Design review of a minibinder against an Ivy family lysozyme inhibitor

The starting design is a 90-residue minibinder that pairs its first strand with a strand of the target, an Ivy family c-type lysozyme inhibitor from Enterobacteriaceae. All structures and binding effects described here are computed, not measured.

Target sequence: KEYLVGNLCKPHDCGNNFLIVAFSADKSQAWGVRVEVGDRPEAVDHPKKYAKYQWLGKPDEDMKALLKQQFENNPDWK

Starting design: NKVIFLGASDNPIPITLDGDELPQTLQFKDKKAAEDFVKNFPSELGEEEDKKDGKRKKKIIFEADDGTTVTLTFELNEDGKTATITETTN

Structure prediction before any mutation:
């Protein structure tokens, strides 16, 4: 299926505060994930361990995987 | 699945989280793409704000899994090729 995907982040804090939004191709449905990495020294080298996820629009497991793919491809997401 | 990135696919769009809004511009390849994205949402998704020249603004309201409400607002800019996107939470 085709999805329209947007990547958003907090100015000056894009690595620790970002949002992925996906729309169905006809834009009748939307899902997202808002990701926030805790503000602590340990998170600098291990952001994945201290990340909090807000799942938007009740994505199913396949949609969650699509959304995570947008940022988990980065080797710094460890 | 086939993913089509909105606007310039590698340009992050800033989000204002705590009420300090910084406008962010989503750049589309042409005017038709921008108009199609902002103006041609099905009515069942989100809310529209009428303006004198038609639909220029779309709100997408999400209920997050933790019970908070997250709203994305897309507004077509005067140049017709960009949209301003803001995020709010409560």
């Amino acid at each position: 299926k085709e999805y329209l995907v947007g990547n958003l982040c907090k100015p000056h804090d894009c690595g620790n505060n970002f949002l992925i939004v996906a729309f169905s191709a006809d834009k009748s449905q939307a899902w997202g994930v808002r990701v926030e990495v805790g503000d602590r020294p340990e998170a600098v080298d291990h952001p994945k361990k201290y990340a909090k996820y807000q799942w938007l629009g009740k994505p199913d497991e396949d949609m969650k995987a699509l959304l995570k793919q947008q940022f988990e491809n980065n080797p710094d997401w460890k | 699945n086939k993913v089509i990135f909105l606007g310039a696919s590698d340009n992050p769009i800033p989000i204002t989280l705590d009420g300090d809004e910084l406008p962010q511009t989503l750049q589309f390849k042409d005017k038709k793409a921008a108009e199609d994205f902002v103006k041609n949402f099905p009515s069942e998704l989100g809310e529209e704000e009428d303006k004198k020249d038609g639909k220029r603004k779309k709100k997408i309201i999400f209920e997050a899994d933790d019970g908070t409400t997250v709203t994305l607002t897309f507004e077509l800019n005067e140049d017709g090729k960009t949209a301003t996107i803001t995020e709010t939470t409560n």

Binder K2, I4 and L6 form backbone hydrogen bonds along target K1, Y3 and V5, and binder I15 makes a similar link to target C9. Binder L6, F41, L45, I60 and F74 gather around target F23, while binder F62 and V70 cover target L56. Each step swaps binder residues in the reference, the best design so far, which is initially the starting design.

The first step is L17->I + E44->R + F62->S. Loop residue L17 touches target N17, E44 has no lasting contact, and F62, on strand 4, lies against target A30, W31 and L56. The variant's predicted binding falls far below that of the reference, and it cannot be placed reliably on the target. Serine probably leaves a hydrophobic patch uncovered, though the swaps cannot be separated.

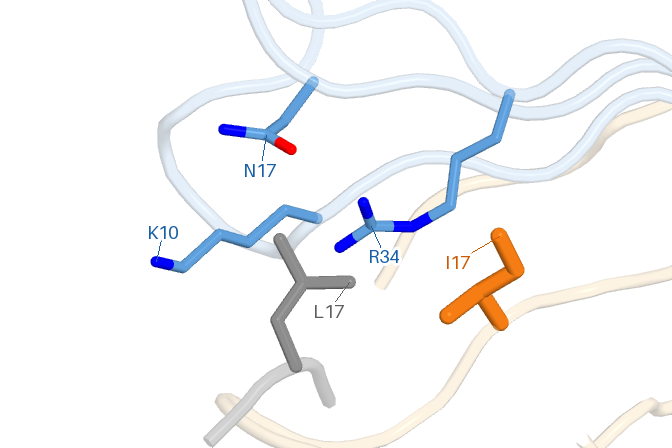
L17->I overlaid on the earlier pose near target K10, N17 and R34, with the old side chain gray, the new one orange and target residues blue. These views use one predicted model apiece and draw its polar contacts as dashes; the text follows the consensus of the predictions, so the two can differ.

Next comes I15->L + L17->M. On strand 2, I15 contacts target L8 and pairs with C9, and L17 touches target N17. Were the binder to take on both, predicted binding would be about the same. Binder L15 meets target F18 instead, M17 has no regular partner, and binder K2 loses its salt bridge to target E2. The lost contacts appear dispensable or offset, and the reference stays.

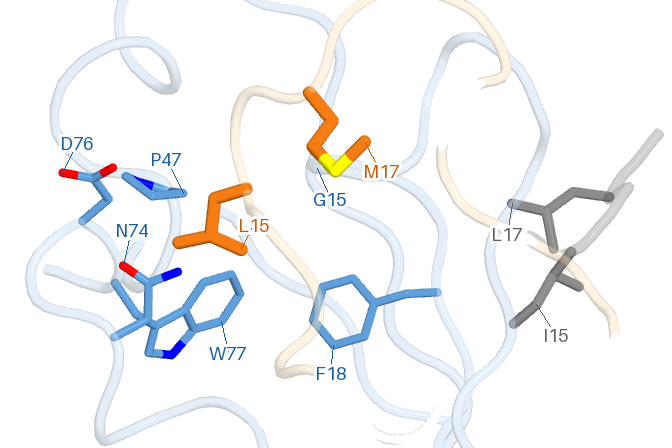
I15->L + L17->M, with the old binder overlaid on the new pose, near target G15, F18, P47 and W77.

Step three is N1->W + I15->V + L72->M. N1 hydrogen-bonds to the target K1 backbone and touches Y3, I15 sits at target L8 and C9, and L72, on strand 5, contacts target L19 and V21. Incorporating these swaps is predicted to reduce affinity. No dependable pose emerges, so contacts cannot explain the loss.

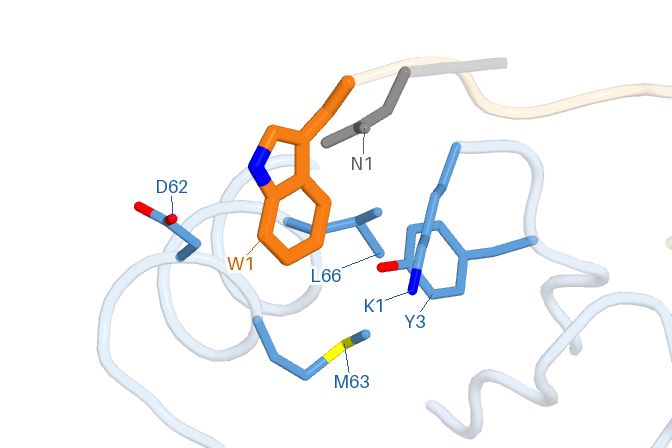
N1->W beside target K1, Y3, M63 and L66.

In V3->I + E63->T + T89->E, strand residue V3 rests on target V5, E63 grazes target W55, L56 and G57, and T89 grazes target R34. The variant's modelled binding parallels the reference, which is retained. Binder I3 also reaches target L66 and binder A64 gains target Q54, while T63 and E89 remain marginal. These small additions seem to matter little.

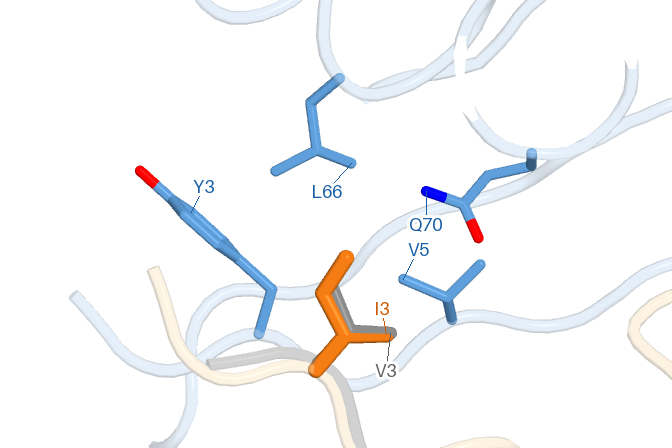
V3->I among target Y3, V5, L66 and Q70.

Step five is L45->N + A64->F. Loop residue L45 nestles against target F23, S28, Q29 and A30, and A64 skims target Q54, W55 and L56. With this pair, the expected result would be a large loss of binding. The pose becomes uncertain. Asparagine may be too polar for the pocket beside target F23, or phenylalanine too bulky for an alanine site.

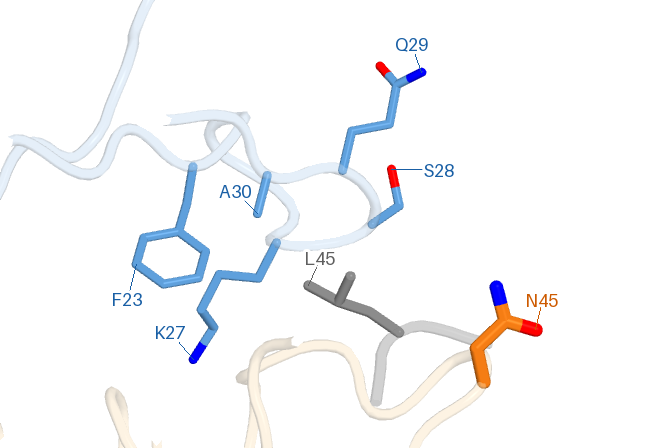
L45->N overlaid on the earlier pose at target F23 and K27 to A30.

L17->K + E87->R replaces the leucine at target N17 and the strand 6 glutamate that forms a salt bridge with target R34. Incorporating them is predicted to leave affinity essentially unaltered, so the reference stands. Binder K17 makes no persistent contact, R87 lies against target R34 despite the like charge, and binder A64 picks up target Q54. Tolerance of a charge reversal suggests that the salt bridge contributes little.

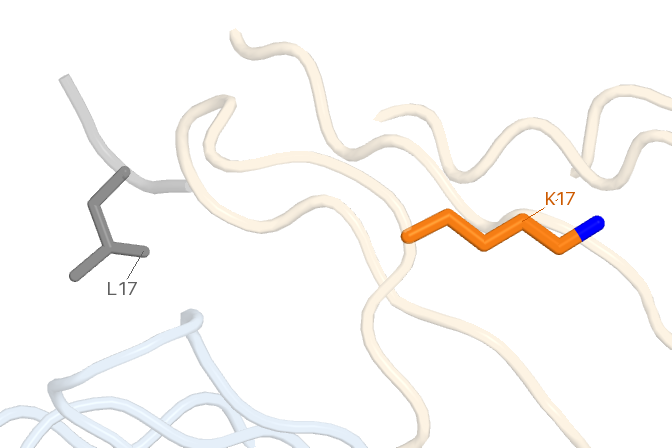
L17->K, with the old binder overlaid on the new pose and no target residue close enough to draw.

Step seven, L45->W + T68->H, changes the leucine beside target F23 and a strand 5 threonine that hydrogen-bonds to target Q54. In the prediction, this variant underperforms the reference by a wide margin and has no trustworthy placement. Tryptophan is hydrophobic but may not fit the space leucine fills. Histidine could also disturb the bond to target Q54.

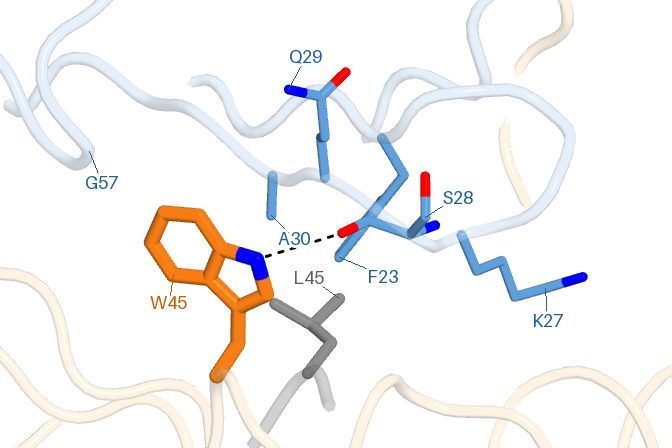
L45->W near target F23, K27 to A30, and G57.

Next is K2->R + F37->L + D66->S. K2 pairs with the target's first strand and forms a salt bridge with E2, helix residue F37 contacts and backbone-bonds to target K27, and D66 hydrogen-bonds to target Q54. Were the binder to adopt all three, predicted binding would drop sharply. With no credible pose, the cause is unresolved.

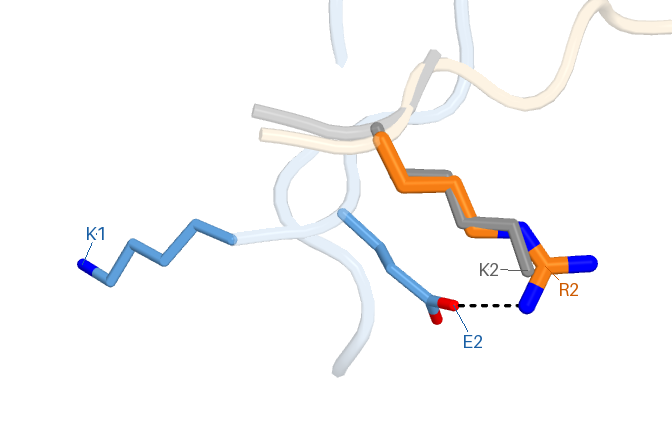
K2->R beside target K1 and E2.

Step nine is E44->P + L45->D, in the loop where E44 is free of the target and L45 meets target F23 and S28 to A30. Incorporating the pair is expected to lower affinity. Neither new residue holds a contact. Binder P42 moves from target S28 to F23, and binder F41 loses target K27. A carboxylate is probably a poor substitute for leucine here, although proline may also reshape the loop.

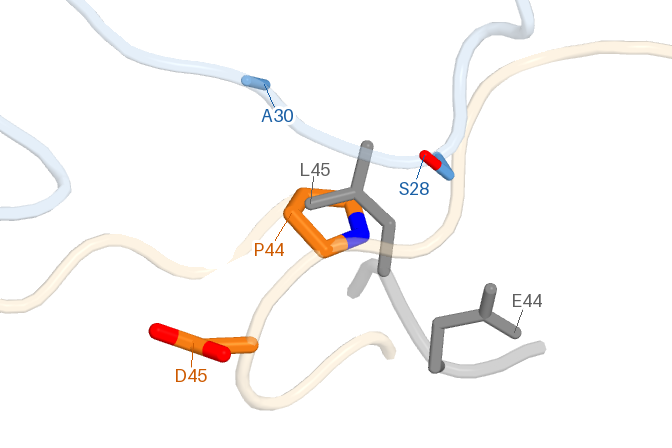
E44->P + L45->D, with the old binder overlaid on the new pose, near target S28 and A30.

In N1->Q + F62->L + E87->L, the outgoing residues contact target K1 and Y3, the A30, W31 and L56 patch, and R34, respectively. The variant's predicted binding outperforms the reference, and it becomes the new reference. Binder Q1 keeps target Y3, L62 keeps target A30 and L56, and L87 leans on target R34 without a salt bridge. Binder Q24 gains target P11, K39 gains a backbone bond to target K27, and P42 gains target F23. Binder K2 loses its salt bridge, F37 its packing with target K27, and F41 its contact with target F23. The leucines may seat the sheet more comfortably, but no swap can be credited alone.

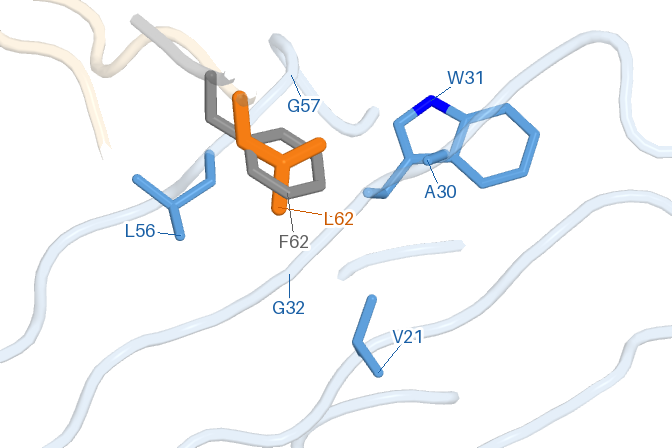
F62->L among target V21, A30, W31, L56 and G57.

Step eleven is E63->R + L72->E + L87->I. In the new reference, E63 pairs by its backbone with target G57, L72 contacts target L19, and L87 contacts target R34. Taking these on would bring a steep loss of computed binding, with no reliable pose. Placing glutamate's charge against the hydrophobic target L19 is a plausible cause, though it is not isolated.

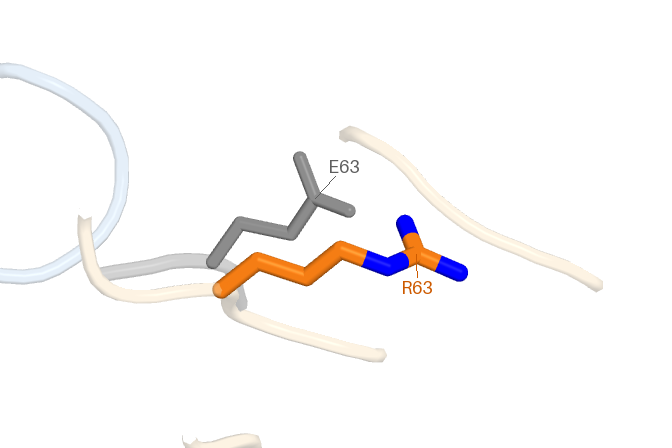
E63->R, with no target residue near enough to draw.

N11->H + V70->W + L87->Q alters a loop residue that brushes target N7, a strand 5 valine on target L56, and the leucine on target R34. Incorporating them is predicted to weaken binding. Binder H11 stays peripheral, W70 spreads across target R34, Q54 and L56, and Q87 disengages. Binder K2 and D18 gain salt bridges to target E2 and R34, and D36 replaces K39 in bonding to target K27. Binder I15 and P42 lose packing with target C9 and F23. The added polar contacts apparently do not make up for the altered packing.

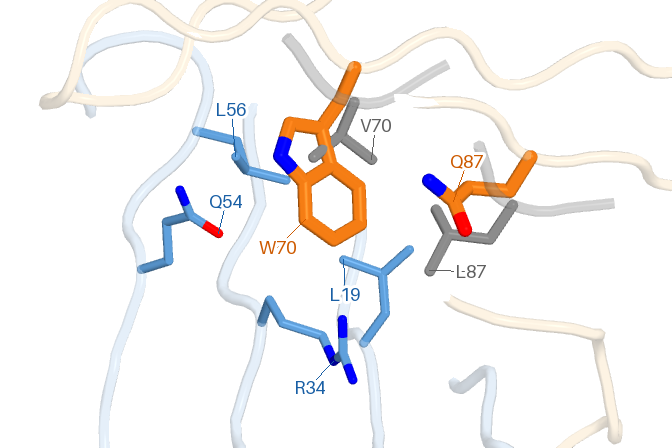
V70->W + L87->Q near target L19, R34, Q54 and L56.

Step thirteen, P42->D + D65->I, involves two loops: P42 sits against target F23 and K27, and D65 lightly meets target W55 and K58. The variant's modelled binding is far poorer than the reference's, and its position is uncertain. Aspartate might complement target K27, but it probably suits the neighbouring F23 ring badly and removes proline's rigidity. D65->I may share the blame.

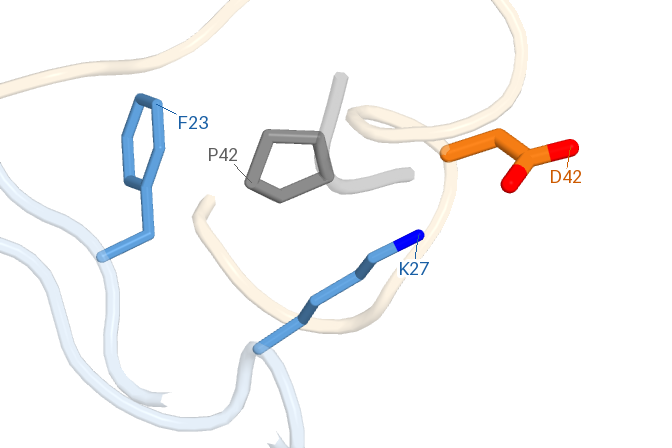
P42->D overlaid on the earlier pose beside target F23 and K27.

I15->E + L87->E changes the isoleucine at target L8 and C9 and the leucine at target R34. Were both introduced, predicted binding would decline. The pose shifts, with binder E15 out of contact and E87 beside target L19. Binder I13 loses its backbone bonds to target N7 and C9, and P12 loses target C9. Binder K2, L22 and F37 gain target E2, P11 and K27. Charged side chains seem ill suited to the hydrophobic surface around target L8 and L19.

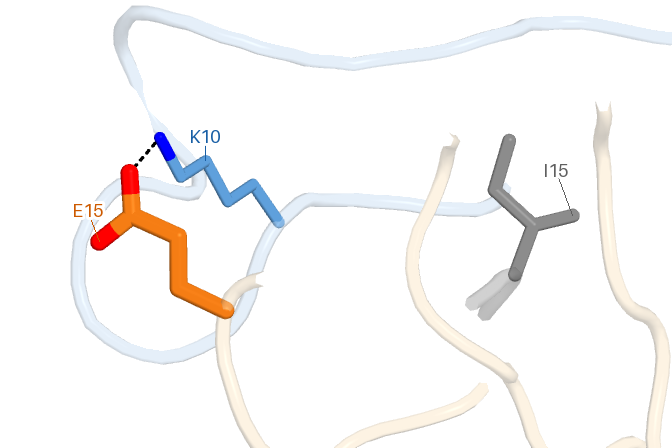
I15->E, with the old binder overlaid on the new pose, near target K10.

Step fifteen is Q1->Y + I4->L. Q1 touches target Y3, while I4 pairs with target Y3 and V5 and contacts E2 and L4. Incorporating these swaps is expected to reduce affinity. Binder Y1 adds target L66 and a hydrogen bond to Q69, and binder L4 keeps the pairing but loses target E2. Binder L72 gains target V21, while K39 loses its bond to target K27. The contacts offer no clear explanation, though isoleucine generally favors a strand more than leucine does.

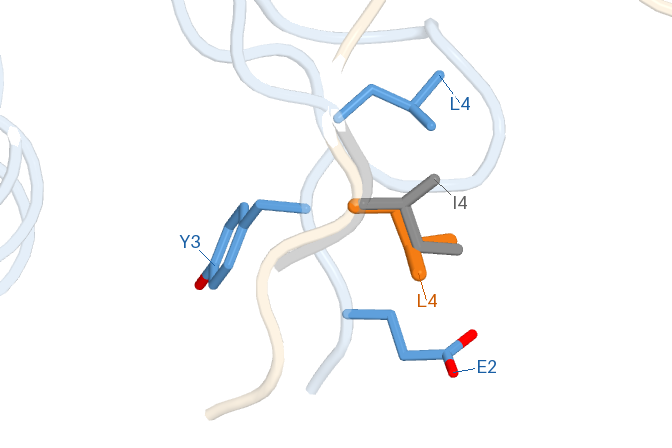
I4->L beside target E2, Y3 and L4.

In L45->D + E63->I, L45 contacts target F23 and K27 to A30, and E63 pairs with target G57. The variant is predicted to bind less well than the reference. Binder I63 preserves the backbone bond, whereas D45 again disengages. This points to the loss of leucine as the likelier cause.

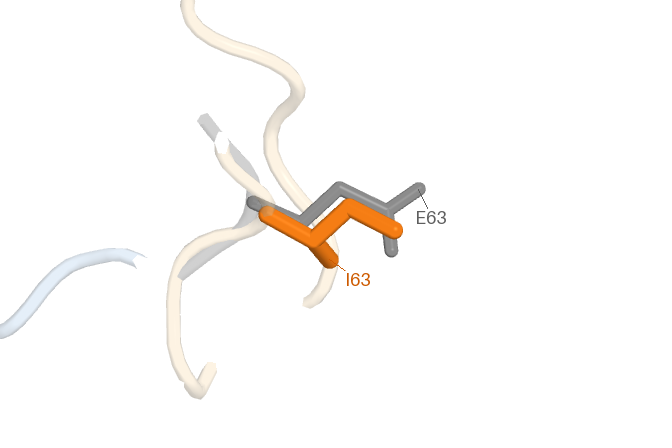
E63->I, with no target residue within drawing range.

Step seventeen is P23->Q + N40->D. P23, on strand 3, has no stable contact, and helix residue N40 skims target L4 and K27. Were the binder to take on these swaps, the result would be a large improvement in predicted binding, so the variant becomes the reference. Binder Q23 pairs by its backbone with target C9 and touches P11, and L22 settles against target C9, K10 and N17. Binder I13 gives up its bonds to target N7 and C9, P12 leaves target C9, and D40 only grazes target K27. Proline lacks a backbone NH, so replacing it plausibly lets strand 3 take over the pairing, although N40->D is not tested separately.

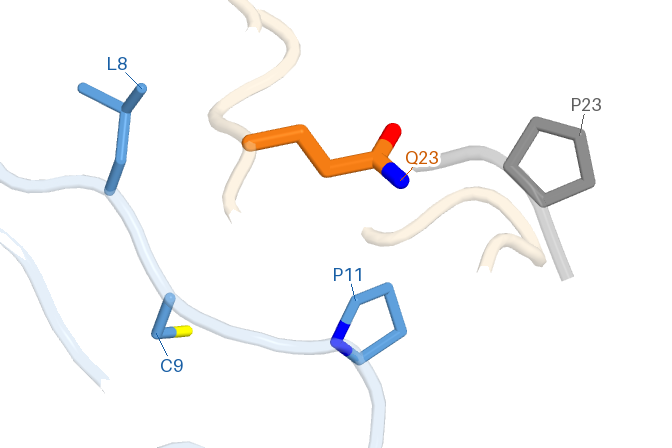
P23->Q, with the old binder overlaid on the new pose, near target L8, C9 and P11.

This design is the best overall, with a confidently modelled interface and predicted binding far better than at the start. It carries N1->Q + P23->Q + N40->D + F62->L + E87->L.

Final design: QKVIFLGASDNPIPITLDGDELQQTLQFKDKKAAEDFVKDFPSELGEEEDKKDGKRKKKIILEADDGTTVTLTFELNEDGKTATITLTTN

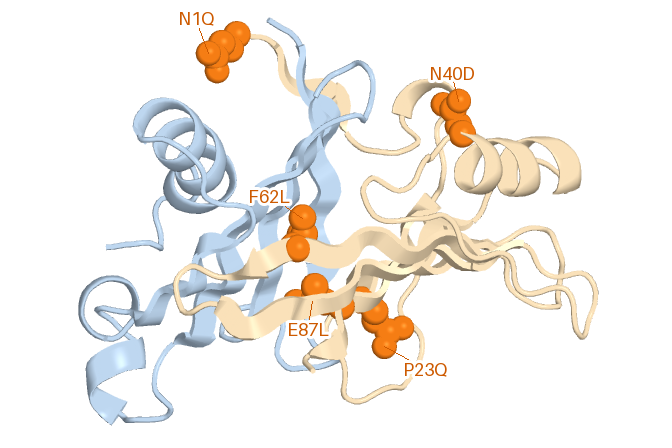
The final complex, with the target pale blue, the binder pale orange and side chains that differ from the start as orange spheres.

The predictions favor a binder that pairs backbone to backbone with this target: binder positions 2, 4 and 6 along target K1 to V5, positions 23 and 24 at target C9 and N7, and positions 63 and 65 at target G57 and W55. Position 23 appears to need a residue with a backbone NH, next to a leucine at 22 that fills the space around target C9, F18 and R34.

Between these edges, the favored side chains are hydrophobic. Binder L6, F41, I60, L72 and F74 surround target F23, L62 and V70 cover target L56, I85 meets target L8, and L87 meets target L19. Leucine is also worth keeping at 45, since every variant replacing it fares worse in prediction, although it is not among the final contacts. Salt bridges to target E2 and R34 appear optional. With the caveat that swaps are always tested in groups, the predictions disfavor acidic residues at binder positions 15, 42, 45 and 72, serine at 62, and bulky aromatics at 1, 45, 64 and 70.